Reading a nanobody's interface with dihydroneopterin aldolase

The target, dihydroneopterin aldolase from Gammaproteobacteria: MTKTAITSLQIRQLELRVHLGWPDIERQHEQTVLLDADIFFPAPPKACTTDHLDDTLCYSALINALREYLQTRKFHLIEHLTHEIYQLIRSHLPVKSHLTVRVTKHPEIQGLTGGIQFSYSDD

The starting nanobody: EVQLVESGGGVVQPGGSLRLSCAASGSTISGQLLAWYRQAPGKQRELVALIFRNGRTNSADSVKGRFTISRVNAKDTVYLQMNSLRPEDTALYYCYMHLASEDYYRPYWGQGTLVTVSS

Folding the sequences together gives this model.
């Protein structure tokens, strides 16, 4: 039977307000980072055939949880921020799913037009 | 049917302590995302503390060092130990669990337990 379809949910360029930076003054003010996440399900979610909300990841609940978590924390390094975002998204997913998280910040560095991105992924 | 029932709220003087309990039925809490939220009158709901699925805990900056989230899997119970309480901690406290399995994704909320900190 057809259990071989590859299915994914992708968060693309979600703006998150964070307190991030090694210098205290940078970290004291909110900055915008961009979140990209790729979620591969171990099998097609039941929602593909049932059209029921409980049969797939509720991305609204996930995004709300991300914002609520981040507003209560400050971060020095993009690596740590990315790892914390990864852990929170991971906590909303089944064990067998595959998750990649990428976070982009735009430091004021001459010529760096695409920003700095850190990626954290399952094997 | 999964249910979360909070208890342990009450009236306490500033500087006092309370321990909130949240009993889950209809599901295990083991390996799930768990949290406590609070909502004061006229304010937005605030995430107070959580346990990630890997078991690591975290508390909001406003309660860091004063509040501790914990769990006892054998009792399917989540706790919030609140110390050094302040009037601004007055709120309705909600237990939260996000259940995630291959076939099922669902947030569950308790009904809330009231904490009042006043002299």
């Amino acid at each position: 039977m057809t259990k071989t379809a590859i299915t994914s949910l992708q968060i693309r360029q979600l703006e998150l307000r964070v307190h991030l930076g090694w210098p205290d003054i940078e970290r004291q003010h909110e900055q915008t980072v961009l979140l990209d996440a790729d979620i591969f399900f171990p099998a097609p979610p039941k929602a593909c055939t049932t059209d029921h909300l409980d049969d797939t990841l509720c991305y609204s609940a996930l995004i709300n949880a991300l914002r609520e978590y981040l507003q209560t924390r400050k971060f020095h390094l993009i690596e740590h921020l990315t790892h914390e975002i990864y852990q929170l998204i991971r906590s909303h997913l089944p064990v067998k799913s595959h998750l990649t998280v990428r976070v982009t910040k735009h430091p004021e560095i001459q010529g760096l037009t695409g920003g700095i991105q850190f990626s954290y992924s399952d094997d | 049917e999964v249910q979360l029932v909070e208890s342990g709220g009450g009236v306490v003087q500033p500087g006092g302590s309370l321990r909130l309990s949240c009993a889950a039925s209809g599901s295990t809490i083991s390996g799930q995302l768990l949290a406590w939220y609070r909502q004061a009158p006229g304010k937005q709901r605030e995430l107070v503390a959580l346990i990630f699925r890997n078991g690591r805990t975290n508390s909001a900056d406003s309660v860091k060092g004063r509040f501790t989230i914990s769990r006892v899997n054998a009792k399917d119970t989540v706790y919030l130990q609140m110390n050094s309480l302040r009037p601004e901690d007055t709120a309705l406290y909600y237990c939260y669990m996000h259940l995630a399995s291959e076939d099922y994704y669902r947030p569950y909320w308790g009904q809330g337990t009231l904490v009042t900190v006043s002299s």

The site spans helical target residues, including E68, Y69, E84, Q87, L88, S91 and H92, and loops around D54 and P94. Numbering is sequential along each chain, with no antibody scheme. All structures are modelled, and every binding outcome is a prediction from them, never a measurement. Each candidate changes the reference, the best binder so far.

Q: If I introduce R to G at position 56 and R to Y at position 106, does predicted binding go down?

A: Yes, sharply, and no reliable pose emerges. The arginines, in CDR2 and CDR3, form salt bridges with target E84 and D54, which neutral replacements cannot keep.

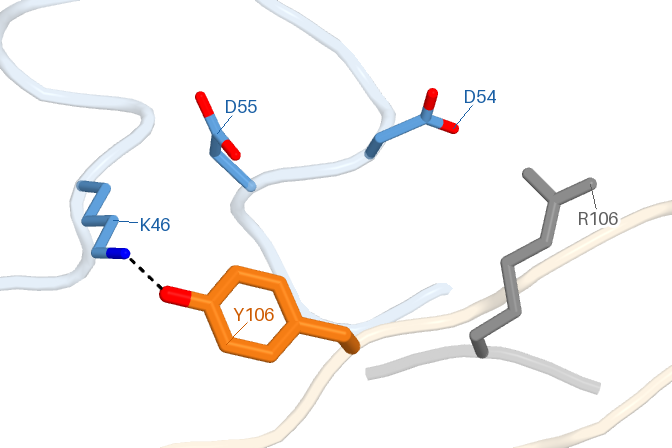
R to Y at position 106 near target K46, D54 and D55, with the old side chain gray, the new orange and the target blue. Throughout, dashed lines are the polar contacts of just the one model drawn; the discussion ignores those that don't recur across predictions.

Q: Does the variant with L to N at position 33 and H to T at position 98 enhance predicted binding?

A: No, it greatly reduces it, leaving the pose uncertain. CDR1's L33 rests against target L88 and S91, and CDR3's H98 against target H92. Small polar replacements probably cover this patch poorly.

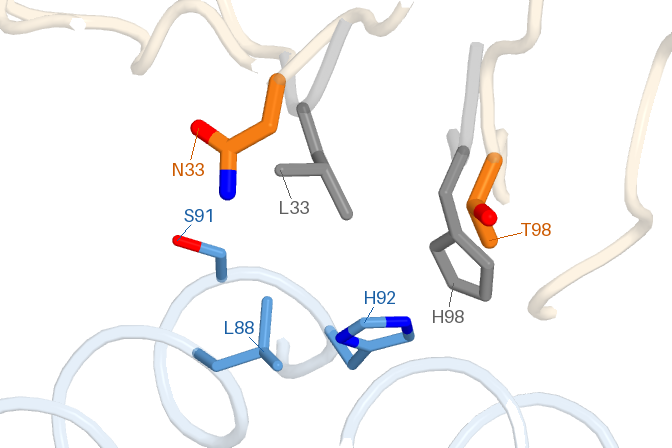
L to N at position 33 and H to T at position 98, overlaid on the reference pose, with target L88, S91 and H92.

Q: What are E to I at position 102 and D to T at position 103 likely to do to binding?

A: Likely diminish it greatly, with no dependable pose. In CDR3, E102 only grazes the target, while D103 lies against target K46. Losing negative charge beside that lysine may matter.

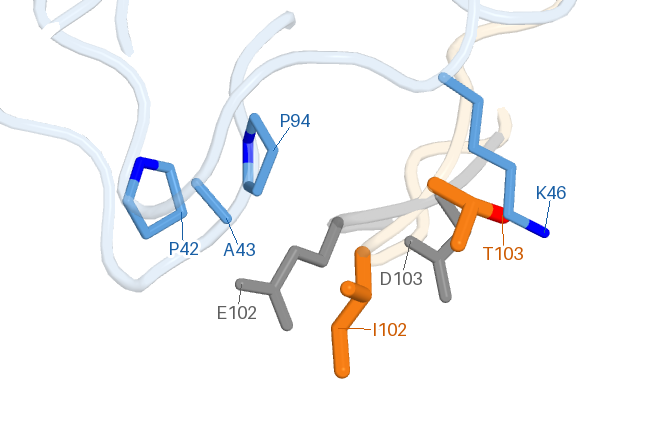
E to I at position 102 and D to T at position 103, overlaid on the reference pose, with target P42, K46 and P94.

Q: If the binder carried R to E at position 53 and S to G at position 101, would predicted binding get stronger?

A: No, it would weaken severely, without a settled pose. CDR2's R53 hydrogen-bonds to target S91 and the L93 backbone, where an acid may be unwelcome. Glycine could also loosen CDR3.

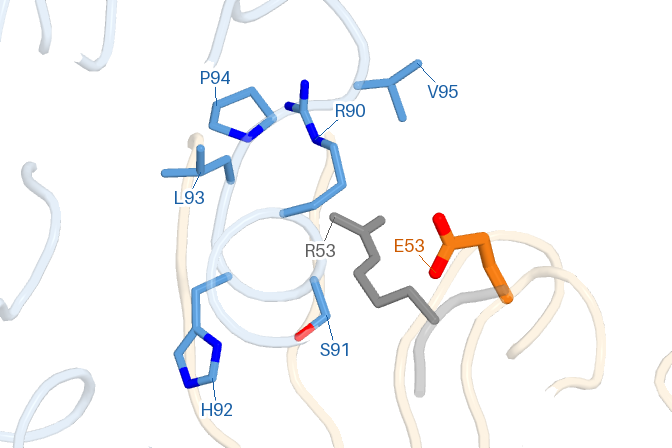
R to E at position 53 beside target S91, H92 and L93.

Q: Assess whether L to Y at position 50 with E to S at position 102 damages predicted binding.

A: It does, badly, and no trustworthy pose remains. CDR2's L50 sits against target Y69, where a tyrosine may be too bulky. The peripheral change at 102 could also contribute.

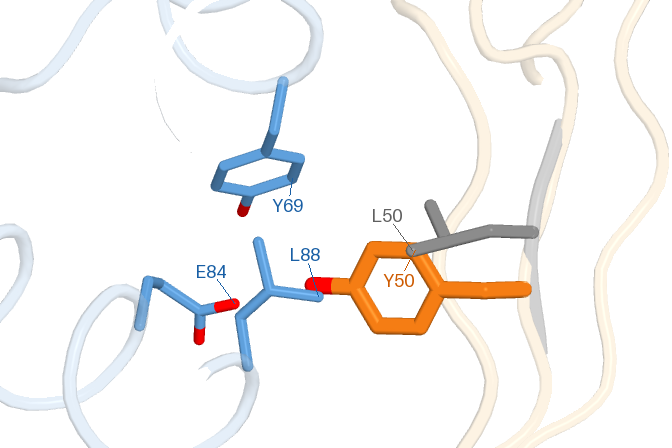
L to Y at position 50 near target Y69, E84 and L88.

Q: If I introduce F to M at position 52 and Y to L at position 105, does predicted binding go down?

A: Yes, steeply, and the pose becomes unreliable. CDR2's F52 covers target Y69, Q87 and L88, while CDR3's Y105 covers target T56, L57 and P94. Flexible methionine may substitute poorly for a flat ring.

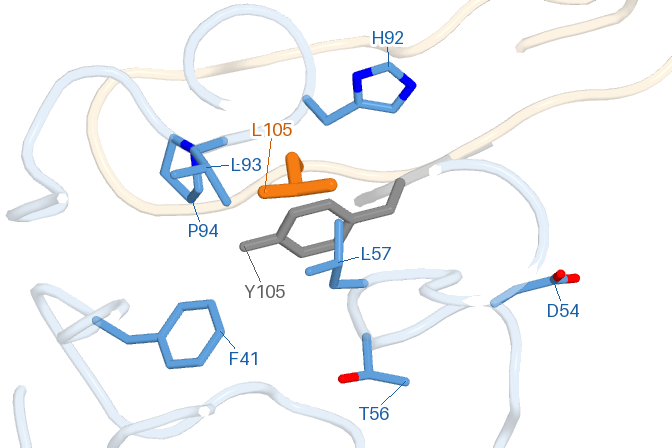
Y to L at position 105 near target T56, L57 and P94.

Q: Does the variant with Y to T at position 96 and R to N at position 106 enhance predicted binding?

A: No, it reduces it drastically, giving no credible pose. Asparagine cannot keep the salt bridge to target D54. Binder Y96 hardly reaches the target, though it might support CDR3.

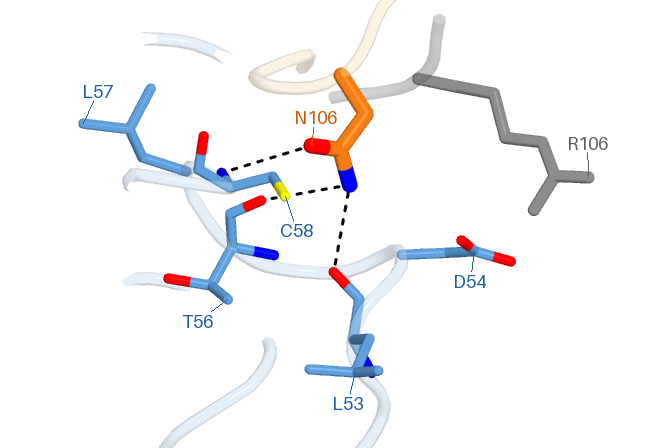
R to N at position 106 near target L53, D54 and T56.

Q: What are R to Q at position 56 and Y to K at position 105 likely to do to binding?

A: Likely diminish it greatly, with the pose unresolved. Glutamine gives up the salt bridge to target E84, and lysine may bring an awkward charge beside target L57 and P94.

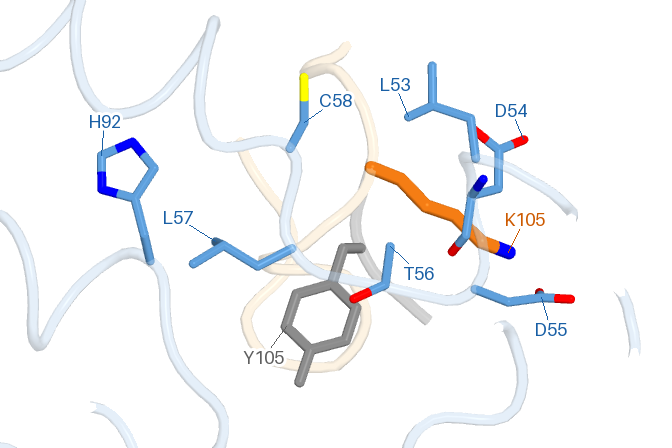
Y to K at position 105, overlaid on the reference pose, with target D54, T56 and L57.

Q: If the binder carried H to Y at position 98, would predicted binding get stronger?

A: Yes, it would, and this becomes the reference. Histidine lies against target H92 alone. Tyrosine keeps that contact, reaches target C58 and A61, and hydrogen-bonds to the C58 backbone, so its longer reach and hydroxyl probably explain the gain. Elsewhere, binder Y104 meets target D54, while binder A100 eases off target L93.

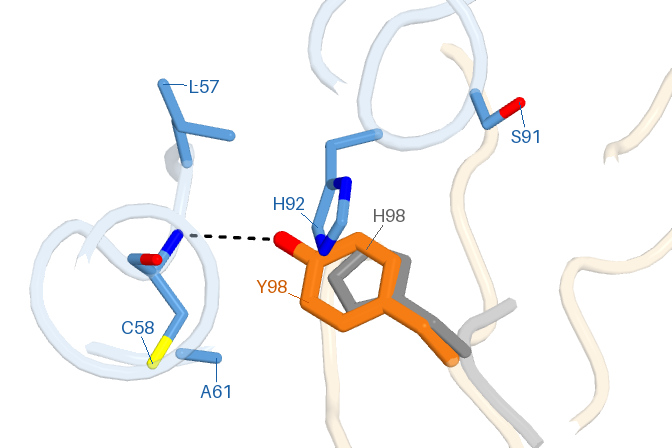
H to Y at position 98 among target C58, A61 and H92.

Q: Assess whether N to S at position 58 with Y to L at position 105 damages predicted binding.

A: It doesn't; binding is about stable, and the reference stays. In CDR2, serine keeps asparagine's hydrogen bonds to target Y69 and R73, with less packing. Leucine still covers target T56, L57 and P94 but loses the backbone hydrogen bond to target D54. Its tolerance here casts suspicion on the earlier methionine at 52.

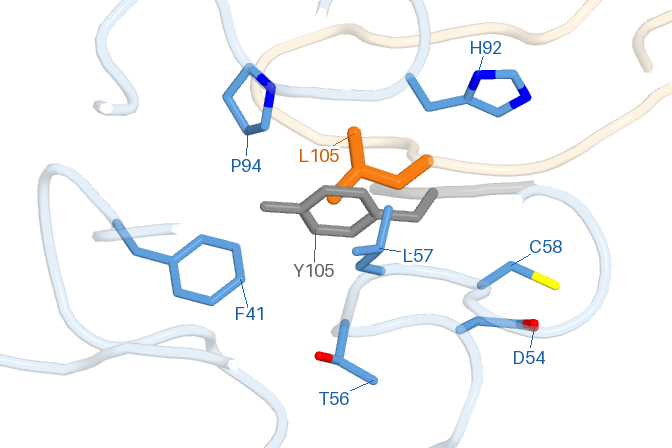
Y to L at position 105 beside target D54, L57 and P94.

Q: If I introduce R to T at position 56 and A to N at position 100, does predicted binding go down?

A: Yes, it drops. Threonine trades the salt bridge with target E84 for a hydrogen bond to target Q87. Asparagine bonds to the target backbone at H92 and L93, which alanine only brushes. These neutral bonds apparently fail to repay the lost charge pair.

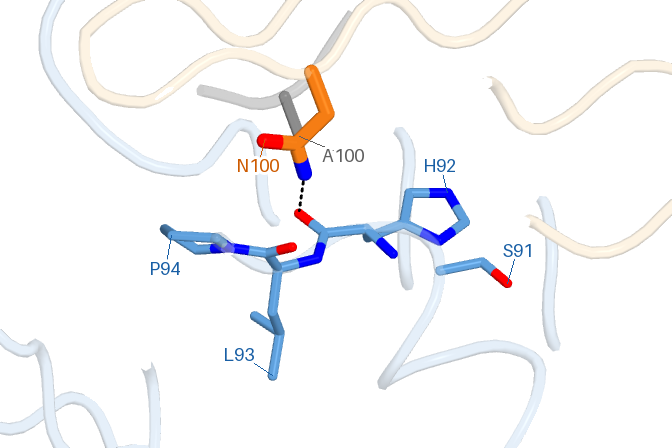
A to N at position 100 beside target H92 and L93.

Q: Does the variant with N to D at position 54 and Y to I at position 105 enhance predicted binding?

A: No, it greatly reduces it. In CDR2, aspartate loses asparagine's hydrogen bond to target Q87. Isoleucine keeps and loses the same contacts as leucine did, so the acid is the likelier culprit, though isoleucine's branching could matter.

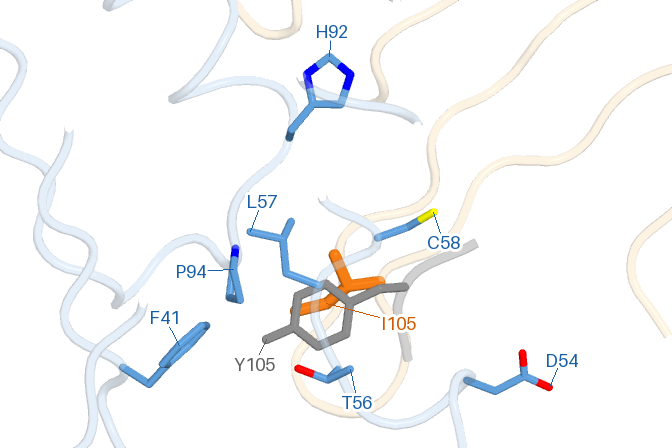
Y to I at position 105 near target T56, L57 and P94.

Q: What are L to I at position 99 and Y to Q at position 105 likely to do to binding?

A: Likely enhance it, and both changes enter the reference. Glutamine keeps tyrosine's backbone bond to target D54 and most of its packing, and adds a hydrogen bond to the target's L57 backbone. Neither residue at 99 steadily touches the target, but isoleucine may reshape CDR3, as binder A100 now settles against target H92 and L93.

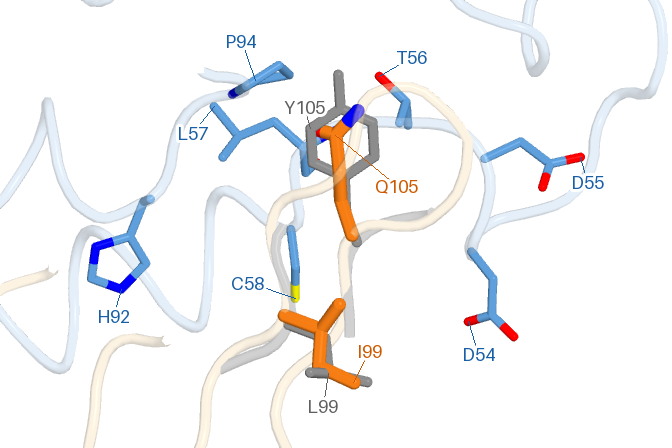
L to I at position 99 and Y to Q at position 105, with target D54, L57 and P94.

Q: If the binder carried L to T at position 33 and R to N at position 106, would predicted binding get stronger?

A: No, it would weaken severely. Threonine exchanges leucine's packing on target S91 and H92 for a hydrogen bond to the S91 backbone. Asparagine scarcely reaches target D54, losing the salt bridge, and framework contacts shift too.

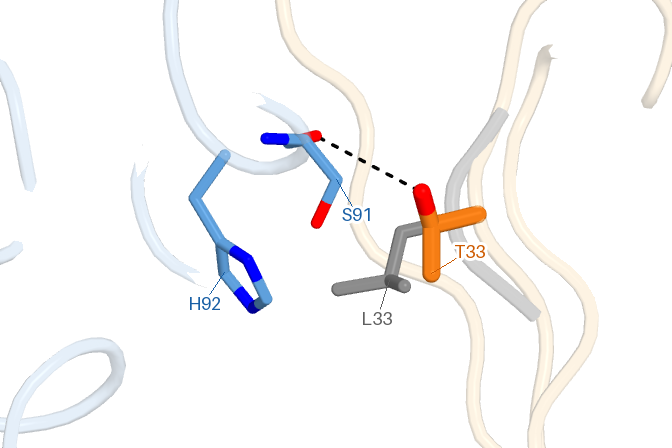
L to T at position 33 beside target S91 and H92.

Q: Assess whether R to T at position 53 with Y to L at position 104 damages predicted binding.

A: It doesn't; binding improves, and both changes join the reference. Threonine gives up arginine's bond to the target's L93 backbone, but keeps its hold on target S91 and adds another hydrogen bond there. Leucine lies against target D54, as tyrosine does. The compact fit at S91 may help, though neither change is tested alone.

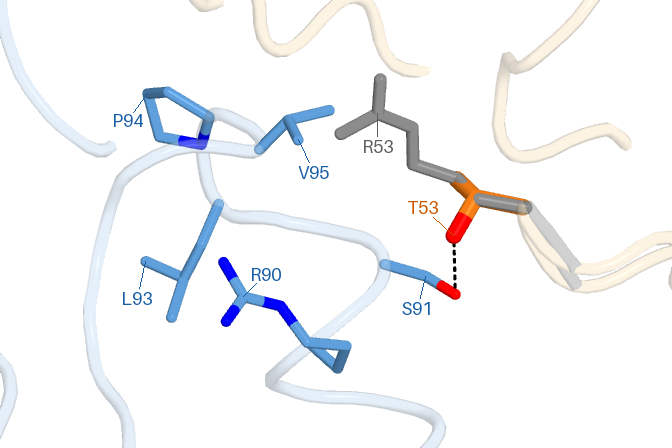
R to T at position 53 beside target S91 and L93.

Q: If I introduce Y to N at position 96 and S to Y at position 101, does predicted binding go down?

A: Yes, sharply, with no convincing pose. Both original CDR3 residues only skim the target, so their contacts do not explain the loss.

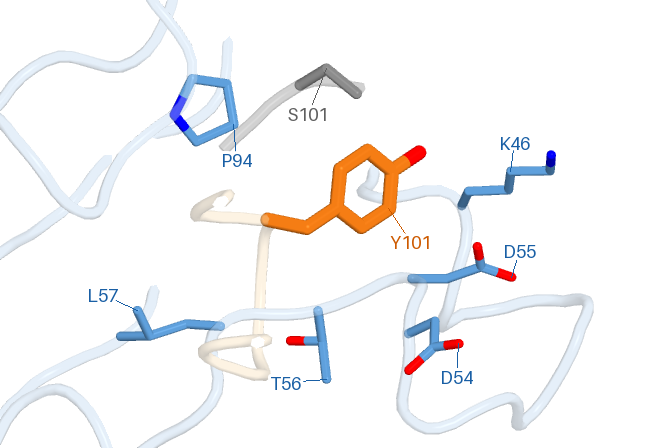
S to Y at position 101, overlaid on the reference pose, with target K46, D54 and P94.

Q: Does the variant with Y to N at position 98 and S to Y at position 101 enhance predicted binding?

A: No, it greatly reduces it, and the pose is again uncertain. Asparagine is probably too short to span target C58, A61 and H92. Tyrosine at 101, shared with the previous candidate, may also crowd the loop.

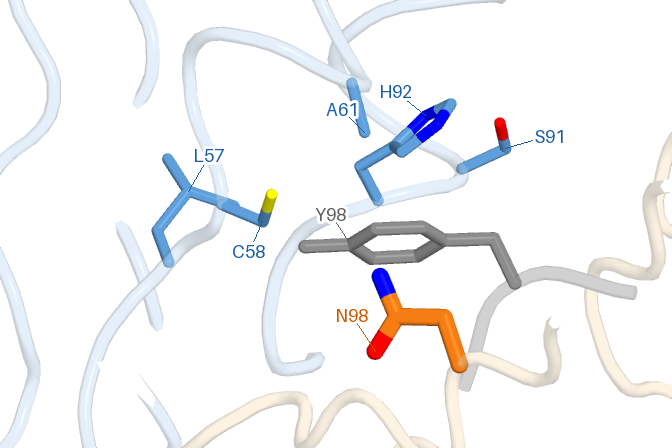
Y to N at position 98 among target C58, A61 and H92.

Q: What are T to S at position 53 and L to I at position 104 likely to do to binding?

A: Likely diminish it. Serine loses threonine's hold on target S91, and isoleucine drifts from target D54. CDR2 also loses contacts with target Y69 and Q87, suggesting that threonine's methyl group helps seat the loop.

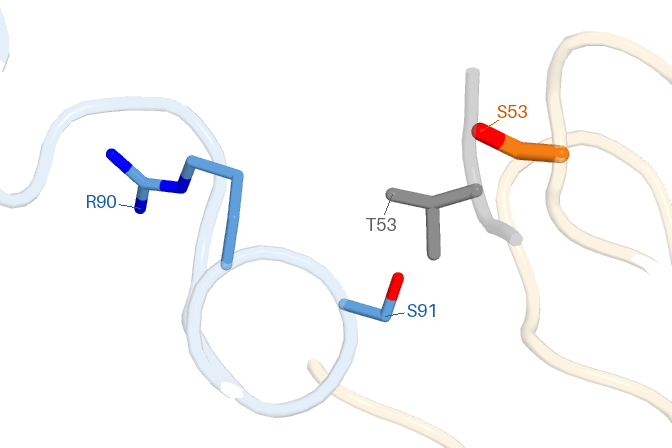
T to S at position 53 beside target R90 and S91.

The best design carries T53, Y98, I99, L104 and Q105, and is predicted to bind far better than the start, with a confidently modelled interface: EVQLVESGGGVVQPGGSLRLSCAASGSTISGQLLAWYRQAPGKQRELVALIFTNGRTNSADSVKGRFTISRVNAKDTVYLQMNSLRPEDTALYYCYMYIASEDLQRPYWGQGTLVTVSS

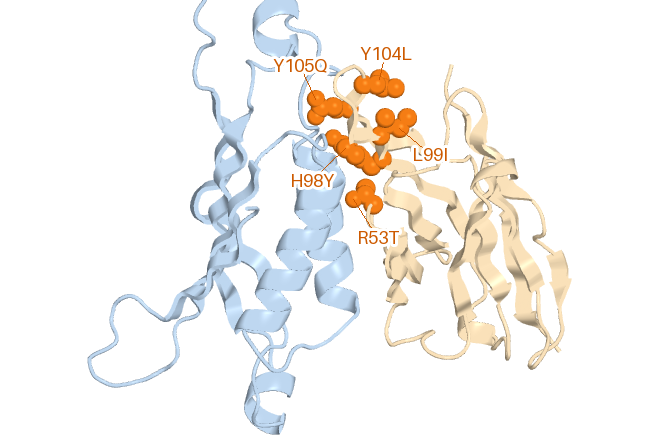
The final complex, with the target pale blue, the binder pale orange and changed side chains as orange spheres.

The predictions favor a binder with hydrophobic L33, L50 and F52 over the target's Y69 and L88 patch, and a tyrosine at 98 reaching from target H92 to C58. Around these, they favor hydrogen-bonding side chains: T53 for target S91, N54 for target Q87, and Q105 for the target's L57 backbone. Charges pair binder R56 with target E84, binder D103 with target K46, and framework R45 with target E68, while binder L104 and R106 lie against target D54.

They disfavor removing the arginines at 56 and 106, placing acids at 53 or 54, putting small polar residues at 33, 96 or 98, and adding bulk at 50 or 101. Only the tyrosine at 98 is tested alone, so the other preferences remain inferences.